The target, a carrier domain-containing protein from Actinomycetes (possibly a single domain of it), had this sequence: MTTSASRTLTDTDFAALLHGVGLDRRRGPESWSTTFADLDLDSLARVELASRIKGRLGVEVEDRVTADSTPAEVLDLVNDLAGARAGLA

The starting design was a 92-residue minibinder: SMDNVEGLTLEEAVAALRALAESLMALIEREFRRIERENPGDEAAIEAKKEDLLRQLRRNVRRAAKRLREAAGLSEEEAAVIEAVQEELVAQ

Predicted structure:
Amino acid sequence: MTTSASRTLTDTDFAALLHGVGLDRRRGPESWSTTFADLDLDSLARVELASRIKGRLGVEVEDRVTADSTPAEVLDLVNDLAGARAGLA
Amino acid sequence: SMDNVEGLTLEEAVAALRALAESLMALIEREFRRIERENPGDEAAIEAKKEDLLRQLRRNVRRAAKRLREAAGLSEEEAAVIEAVQEELVAQ
């Protein structure tokens, strides 16, 4: 069920990742339906987020995280990809 | 909860800011090589694209420093330390 990488990304871990790339620490999961553009997380912040996700879970999402994406969409994508790598899909 | 919770120490804020800047510098070095490969012989385009990445790095560091100061219950002196670290990092 698990690989050498973490199986899924929890809400707590994802919140920490978002804060780590510059999201206002006063924003929580209620902001995850807002686009990265509207959260003021530019292309460099988005690429850094993808890089940290790769380091933690081993999944590649850089090309799929755009200004019009939302954190909620990214979390779902990451966990779907992490599940597929574990062979559950 | 990690949303707008107090309790972020000065040390934690400085470490978070430095970690972000270090990660962004490593990323930018990789992107510089990509820019050079994708724009062979076009020195003006290479320079413009590199400058844009450096502007984004500085903006990200400044934004993160501002948000850390706003989230942490820091004294005026402690907030000034974060600003000094910010200025050090953006000057690079």
């Amino acid at each position: 069920m698990t690989t050498s990488a973490s199986r899924t990304l929890t809400d707590t871990d994802f919140a920490a990742l978002l804060h780590g790339v510059g999201l206002d620490r006063r924003r929580g999961p209620e902001s995850w339906s807002t686009t990265f553009a509207d959260l003021d997380l530019d292309s460099l912040a988005r690429v850094e987020l993808a890089s940290r996700i790769k380091g933690r879970l081993g999944v590649e999402v850089e090309d799929r995280v755009t200004a019009d994406s939302t954190p909620a969409e990214v979390l779902d994508l990451v966990n779907d990809l992490a599940g597929a790598r574990a062979g559950l899909a | 909860s990690m949303d707008n919770v107090e309790g972020l120490t000065l040390e934690e804020a400085v470490a978070a800011l430095r970690a972000l800047a270090e990660s962004l510098m490593a990323l930018i070095e990789r992107e510089f090589r990509r820019i050079e490969r994708e724009n062979p012989g076009d020195e003006a385009a290479i320079e413009a694209k590199k400058e844009d990445l450096l502007r984004q790095l500085r903006r990200n560091v400044r934004r993160a420093a501002k948000r850390l100061r706003e989230a942490a219950g820091l004294s005026e002196e402690e907030a000034a330390v974060i600003e000094a670290v910010q200025e050090e990092l953006v000057a690079q």

The site on the target combined a nonpolar patch, Leu44 and Val47, with the acidic residues Asp40, Asp42, Glu48 and Glu62, plus a basic Arg25 in a loop. The binder met it mainly with its first two helices. All structures and binding effects described here were computed, and none was measured in an experiment. Each round compared one substitution with the incumbent, the best design up to that point.

Round 1 tried R59E in the binder's second helix. For this variant, predicted binding was far worse. Arg59 had formed salt bridges with the target's Asp40 and Asp42, whereas the glutamate variant could not be placed reliably. An acid facing these aspartates probably turned attraction into repulsion.

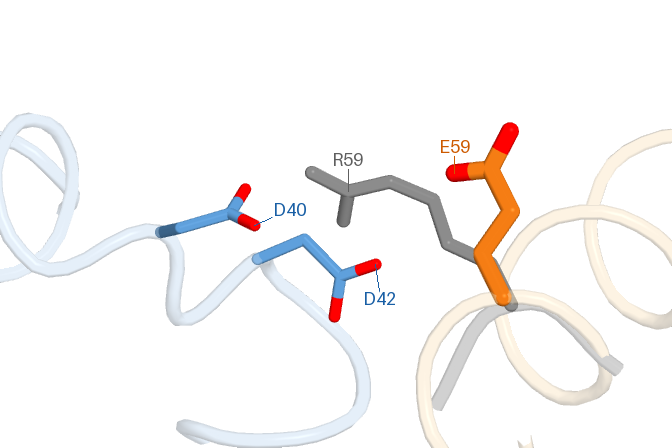
R59E laid onto the earlier pose, with the old side chain in gray, the new one in orange and the target's Asp40 and Asp42 in blue. Throughout, dashed lines are the polar contacts of just the one model drawn; the text counts only contacts that most of the models share.

Round 2 made R63V, a turn along the same helix. The thing to know about it is that it greatly weakened the modeled interaction. Arg63 had lain against the target's Asp40 and Leu41 and hydrogen-bonded to the Asp40 backbone. Valine gave no dependable pose, plausibly because its short side chain offers neither that reach nor a hydrogen-bond donor.

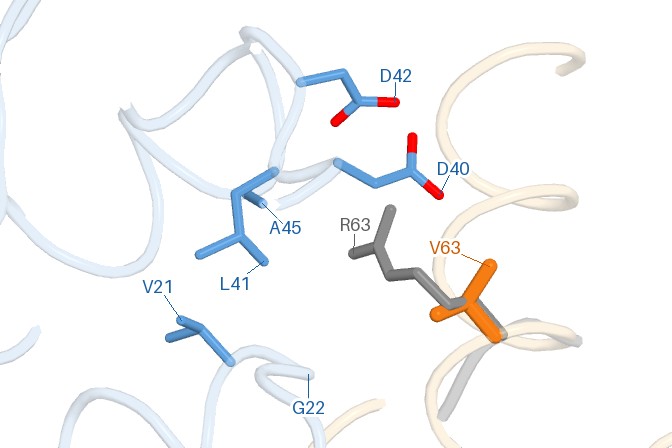
R63V laid onto the earlier pose, near target residues including Asp40, Leu41 and Asp42.

In round 3, the modeled complex suggested that L8P, in a binder loop, left binding about level with the incumbent's. Leu8 had touched the target's Arg25, while proline found no lasting partner. The pose shifted: binder Arg63, for example, gave up packing against target Asp40 and met Gly22. Gains and losses may have balanced, and the substitution was not kept.

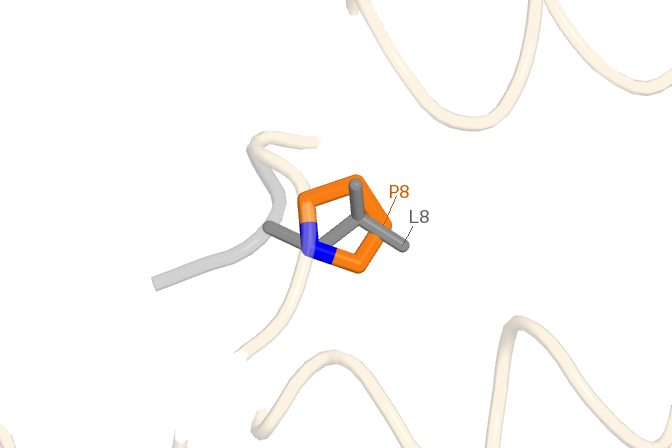
L8P with the old binder laid onto the new pose and no target residue near enough to draw.

Round 4 tested R63N, and this variant was predicted to bind worse. No reliable complex emerged to replace the one in which arginine met the target's Asp40 and Leu41. Asparagine can donate hydrogen bonds but, like valine, is short and neutral, so the position seemed to need length, positive charge or both.

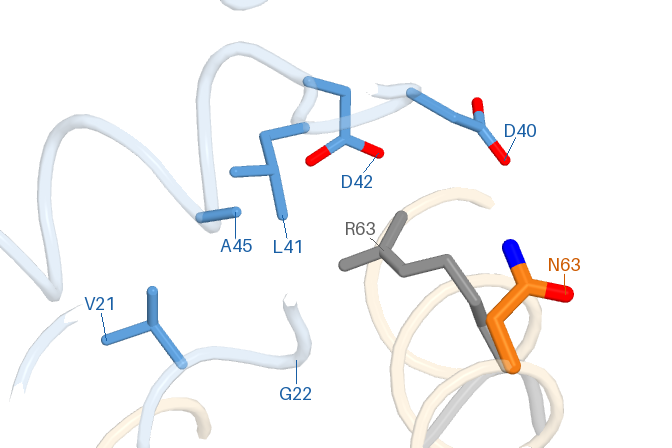
R63N laid onto the earlier pose, with target residues including Gly22, Asp40 and Leu41.

Round 5 brought M2E, in the binder's N-terminal loop, which left the computed interaction essentially alone. Neither methionine nor glutamate made a persistent contact with the target, which probably explains the indifference. The starting design remained the incumbent.

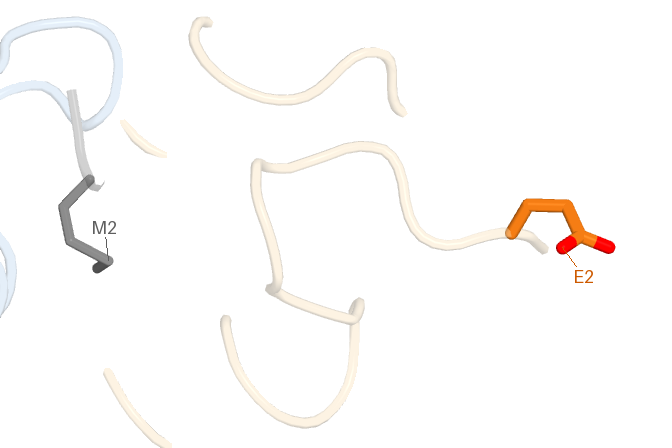
M2E with the old binder laid onto the new pose and no target residue within drawing range.

In round 6, the model suggested that A71E, in the second helix, tightened binding. Alanine had simply rested against the target's Arg25; glutamate kept that contact and added a salt bridge. The pose also shifted, bringing binder Met2 against target Gly20 and pairing binder Asp3 with target Arg52 and Arg56. In exchange, the binder's Leu20, Leu27 and Arg63 lost their packing against the target's Val21, Leu44 and Asp40, respectively. The benefit could have come from the new charge pair, the repositioning or both. The A71E variant became the incumbent.

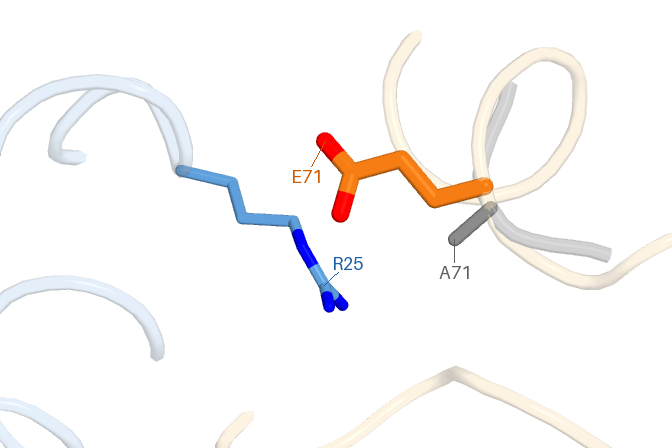
A71E beside the target's Arg25, with the old binder laid onto the new pose.

Round 7 introduced Q56W in the second helix, and the resulting variant was expected to bind far worse. The binder's Gln56 had fitted against the target's Asp42 and Leu44 while hydrogen-bonding to the backbone of Ser43 and Leu44. Tryptophan left the pose unresolved. Its large ring probably could not fit so close to the backbone or reproduce the amide's bonds.

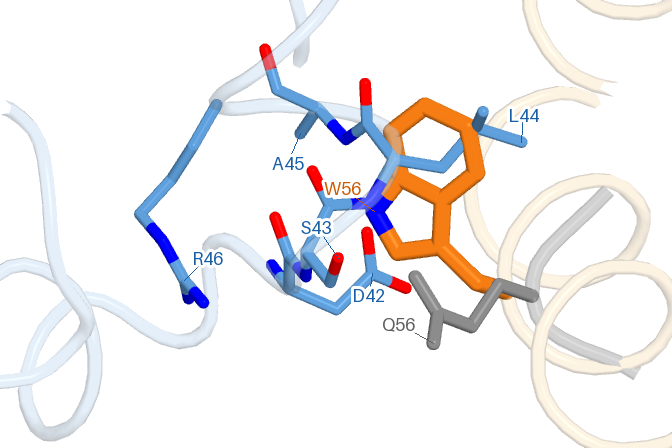
Q56W laid onto the earlier pose, alongside the target's Asp42 through Arg46.

Round 8 tried R59K, which made little difference to the predicted interaction. Lysine kept the salt bridge to the target's Asp40 but not the one to Asp42. Set beside R59E, this suggested that positive charge mattered more here than arginine's particular shape. The incumbent retained Arg59.

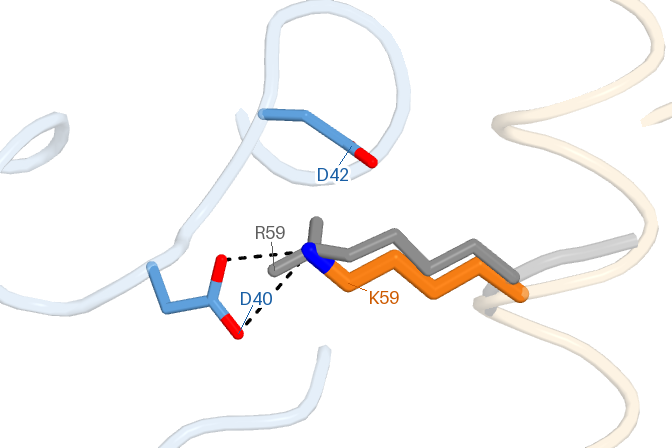
R59K with the target's Asp40 and Asp42.

In round 9, the modeled complex indicated that L57I, in the second helix, loosened binding sharply. Leu57 had only grazed the target's Leu44, yet the isoleucine variant had no trustworthy pose. So slight a contact does not explain the loss, though isoleucine's branching near the backbone may have disturbed the binder's own packing.

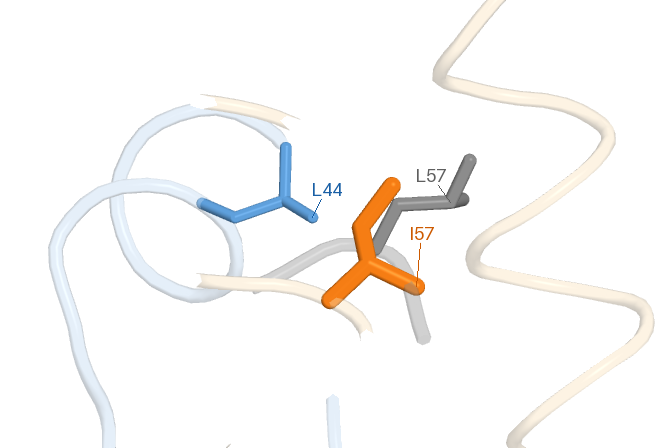
L57I with the target's Leu44.

Round 10 placed E6Y in the binder's N-terminal loop. For this variant, computed binding was far worse. Glu6 had formed a salt bridge with the target's Arg25, and with tyrosine the binder found no convincing position. Removing the negative charge probably cost the loop an anchor.

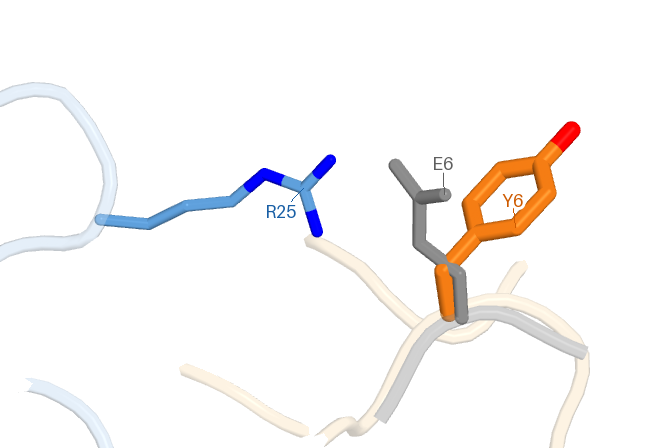
E6Y laid onto the earlier pose, beside the target's Arg25.

Round 11 made D3Y in the same loop, and it severely weakened the predicted interaction. Asp3 had touched the target's Ala16 and formed salt bridges with its Arg52 and Arg56. The variant could not be positioned with confidence, consistent with a small acid suiting that basic patch better than a bulky neutral ring.

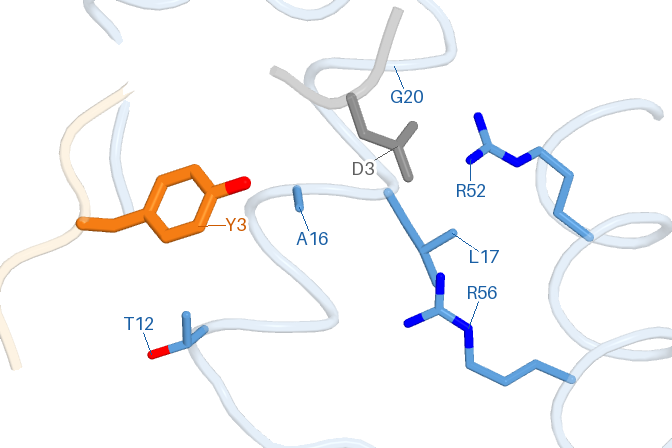
D3Y laid onto the earlier pose, with target residues including Ala16, Arg52 and Arg56.

In round 12, modeling suggested that L24V, in the first helix, made binding much looser than the incumbent's. The binder's Leu24 had nestled against the target's Leu44 and Glu48, while valine yielded no settled arrangement. Valine is also nonpolar, but it is shorter and branches earlier, so it may have failed to fill the same space.

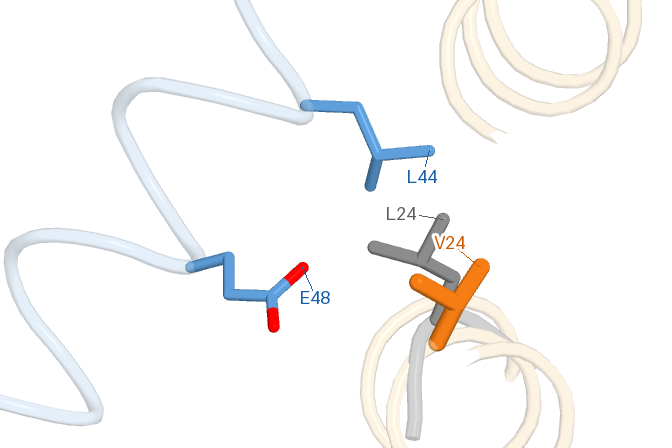
L24V laid onto the earlier pose, with the target's Leu44 and Glu48.

Round 13 tested I28Y, a turn farther along, and the variant was predicted to bind far worse. Ile28 had made a nonpolar contact with the target's Leu44, and tyrosine produced no reliable pose. A longer aromatic side chain with a polar tip probably fitted that spot poorly.

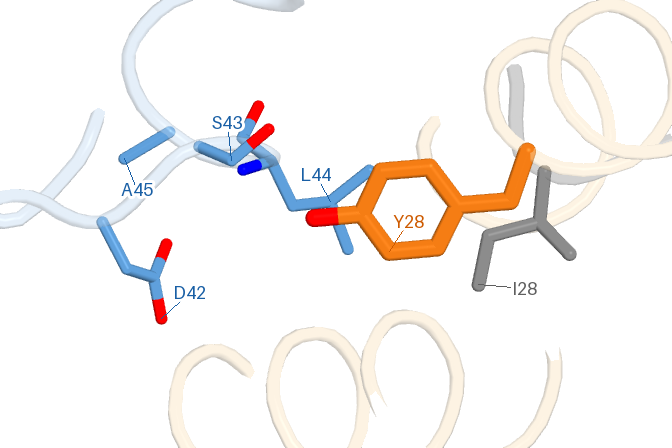
I28Y laid onto the earlier pose, near the target's Asp42, Ser43, Leu44 and Ala45.

Round 14 tried L27M, also in the first helix. Its effect was a much weaker modeled interaction. Leu27 had sat against the target's Val47 and Glu48, but the methionine variant's placement was uncertain. Since both residues are hydrophobic, leucine's compact, branched shape may have been what counted.

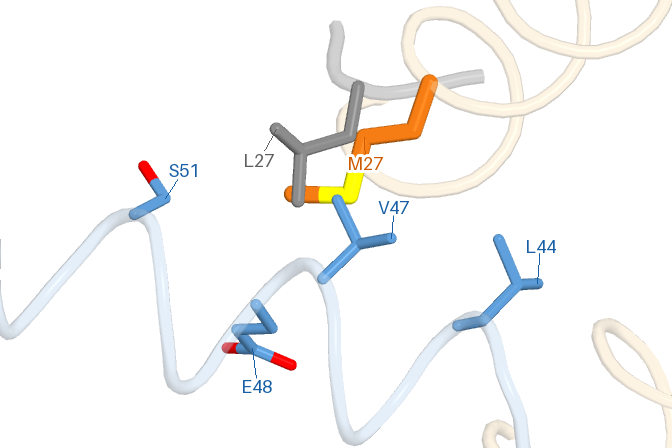
L27M with the target's Leu44, Val47, Glu48 and Ser51.

In round 15, the prediction for I28W was far looser binding. Where the binder's isoleucine had met the target's Leu44, tryptophan gave no credible complex. Together with the tyrosine result, this pointed to limited room for a large ring.

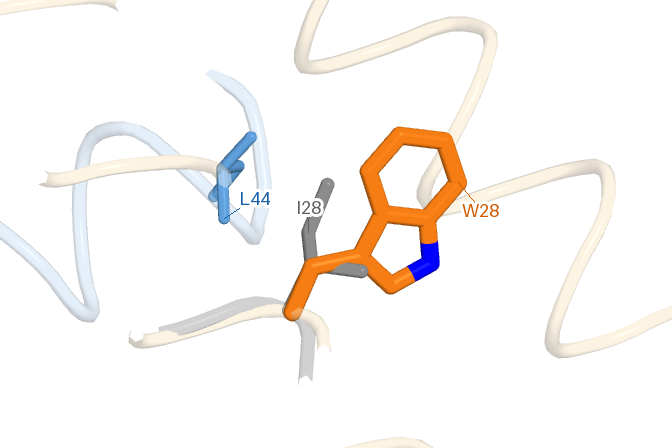
I28W laid onto the earlier pose, beside the target's Leu44.

Round 16 introduced E31Q in the first helix. For this variant, predicted binding was better. Glu31 had held a negative charge close to the target's Glu62. Glutamine, similar in size but neutral, hydrogen-bonded to that glutamate and settled against target Val47, while the binder's Arg34 gained a salt bridge to target Asp63. Replacing repulsion with a favorable polar contact was the likely benefit. E31Q joined A71E in the incumbent.

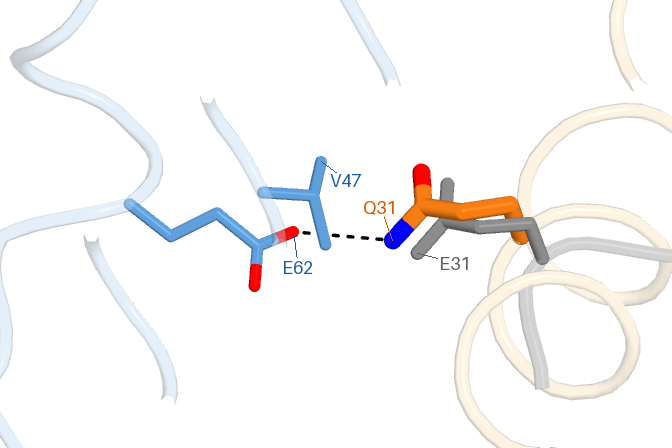
E31Q with the target's Val47 and Glu62.

Round 17 made L24I, which greatly weakened the computed interaction. The binder's leucine had contacted the target's Leu44 and Glu48, and isoleucine left no well-defined pose. Isoleucine matches leucine in size but shares valine's branch next to the backbone. Shape, or the poorer fit of such residues in a helix, could therefore account for both results at this position.

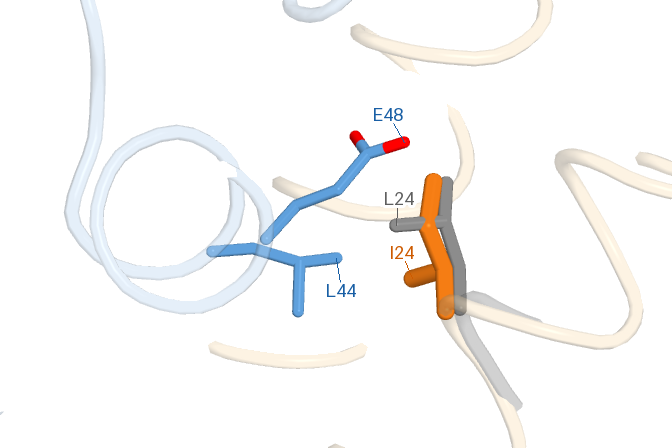
L24I laid onto the earlier pose, with the target's Leu44 and Glu48.

In round 18, the modeled complex suggested that L20K, in the first helix, tightened binding relative to the incumbent. Leu20 had only brushed the target's Glu48. Lysine lay along it, formed a salt bridge with it and hydrogen-bonded to the backbone of the target's Gly20, while binder Leu27 gained contact with target Ser51. A flexible chain with a positive tip apparently suited this acidic spot, and the substitution was kept.

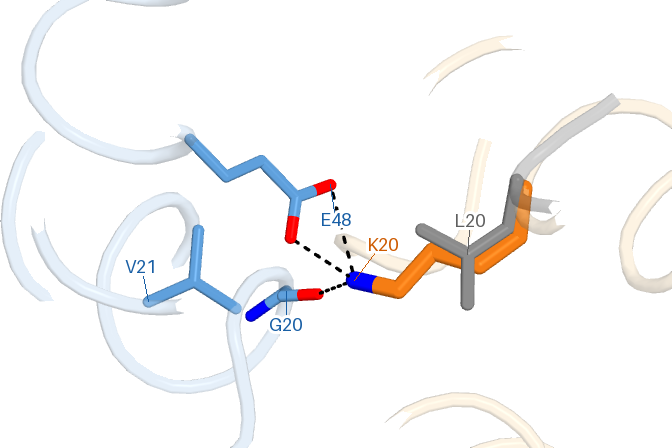
L20K with the target's Gly20, Val21 and Glu48.

The best design overall carried A71E, E31Q and L20K, and was predicted to bind far better than the start, with a confidently modeled interface. Its sequence was: SMDNVEGLTLEEAVAALRAKAESLMALIERQFRRIERENPGDEAAIEAKKEDLLRQLRRNVRRAAKRLREEAGLSEEEAAVIEAVQEELVAQ

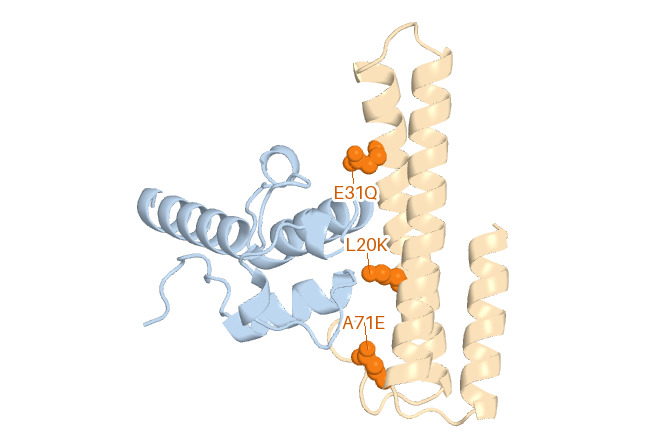
The final complex, with the target in pale blue, the binder in pale orange and the side chains changed by L20K, E31Q and A71E as orange spheres.

Against this target, the predictions favored a closely fitted nonpolar center, with the binder's Leu24, Leu27, Ile28 and Leu57 covering the target's Leu44 and Val47, and binder Gln56 bonding to the adjacent target backbone. They disfavored large aromatics at binder positions 28 and 56, and even conservative replacements of those leucines.

Around that center, they favored side chains that complemented the target's charges: lysine at binder position 20 for target Glu48, arginine or lysine at 59 and arginine at 63 for the target's Asp40 loop, and a neutral amide at 31 beside target Glu62. Acids were favored at binder position 3, facing target Arg52, and at 71, facing target Arg25. Binder Glu6 was also preferred over tyrosine, although its salt bridge was not among the final contacts. The changes to avoid, by these predictions, were placing an acid beside the target's acids and trading a paired charge for a neutral side chain.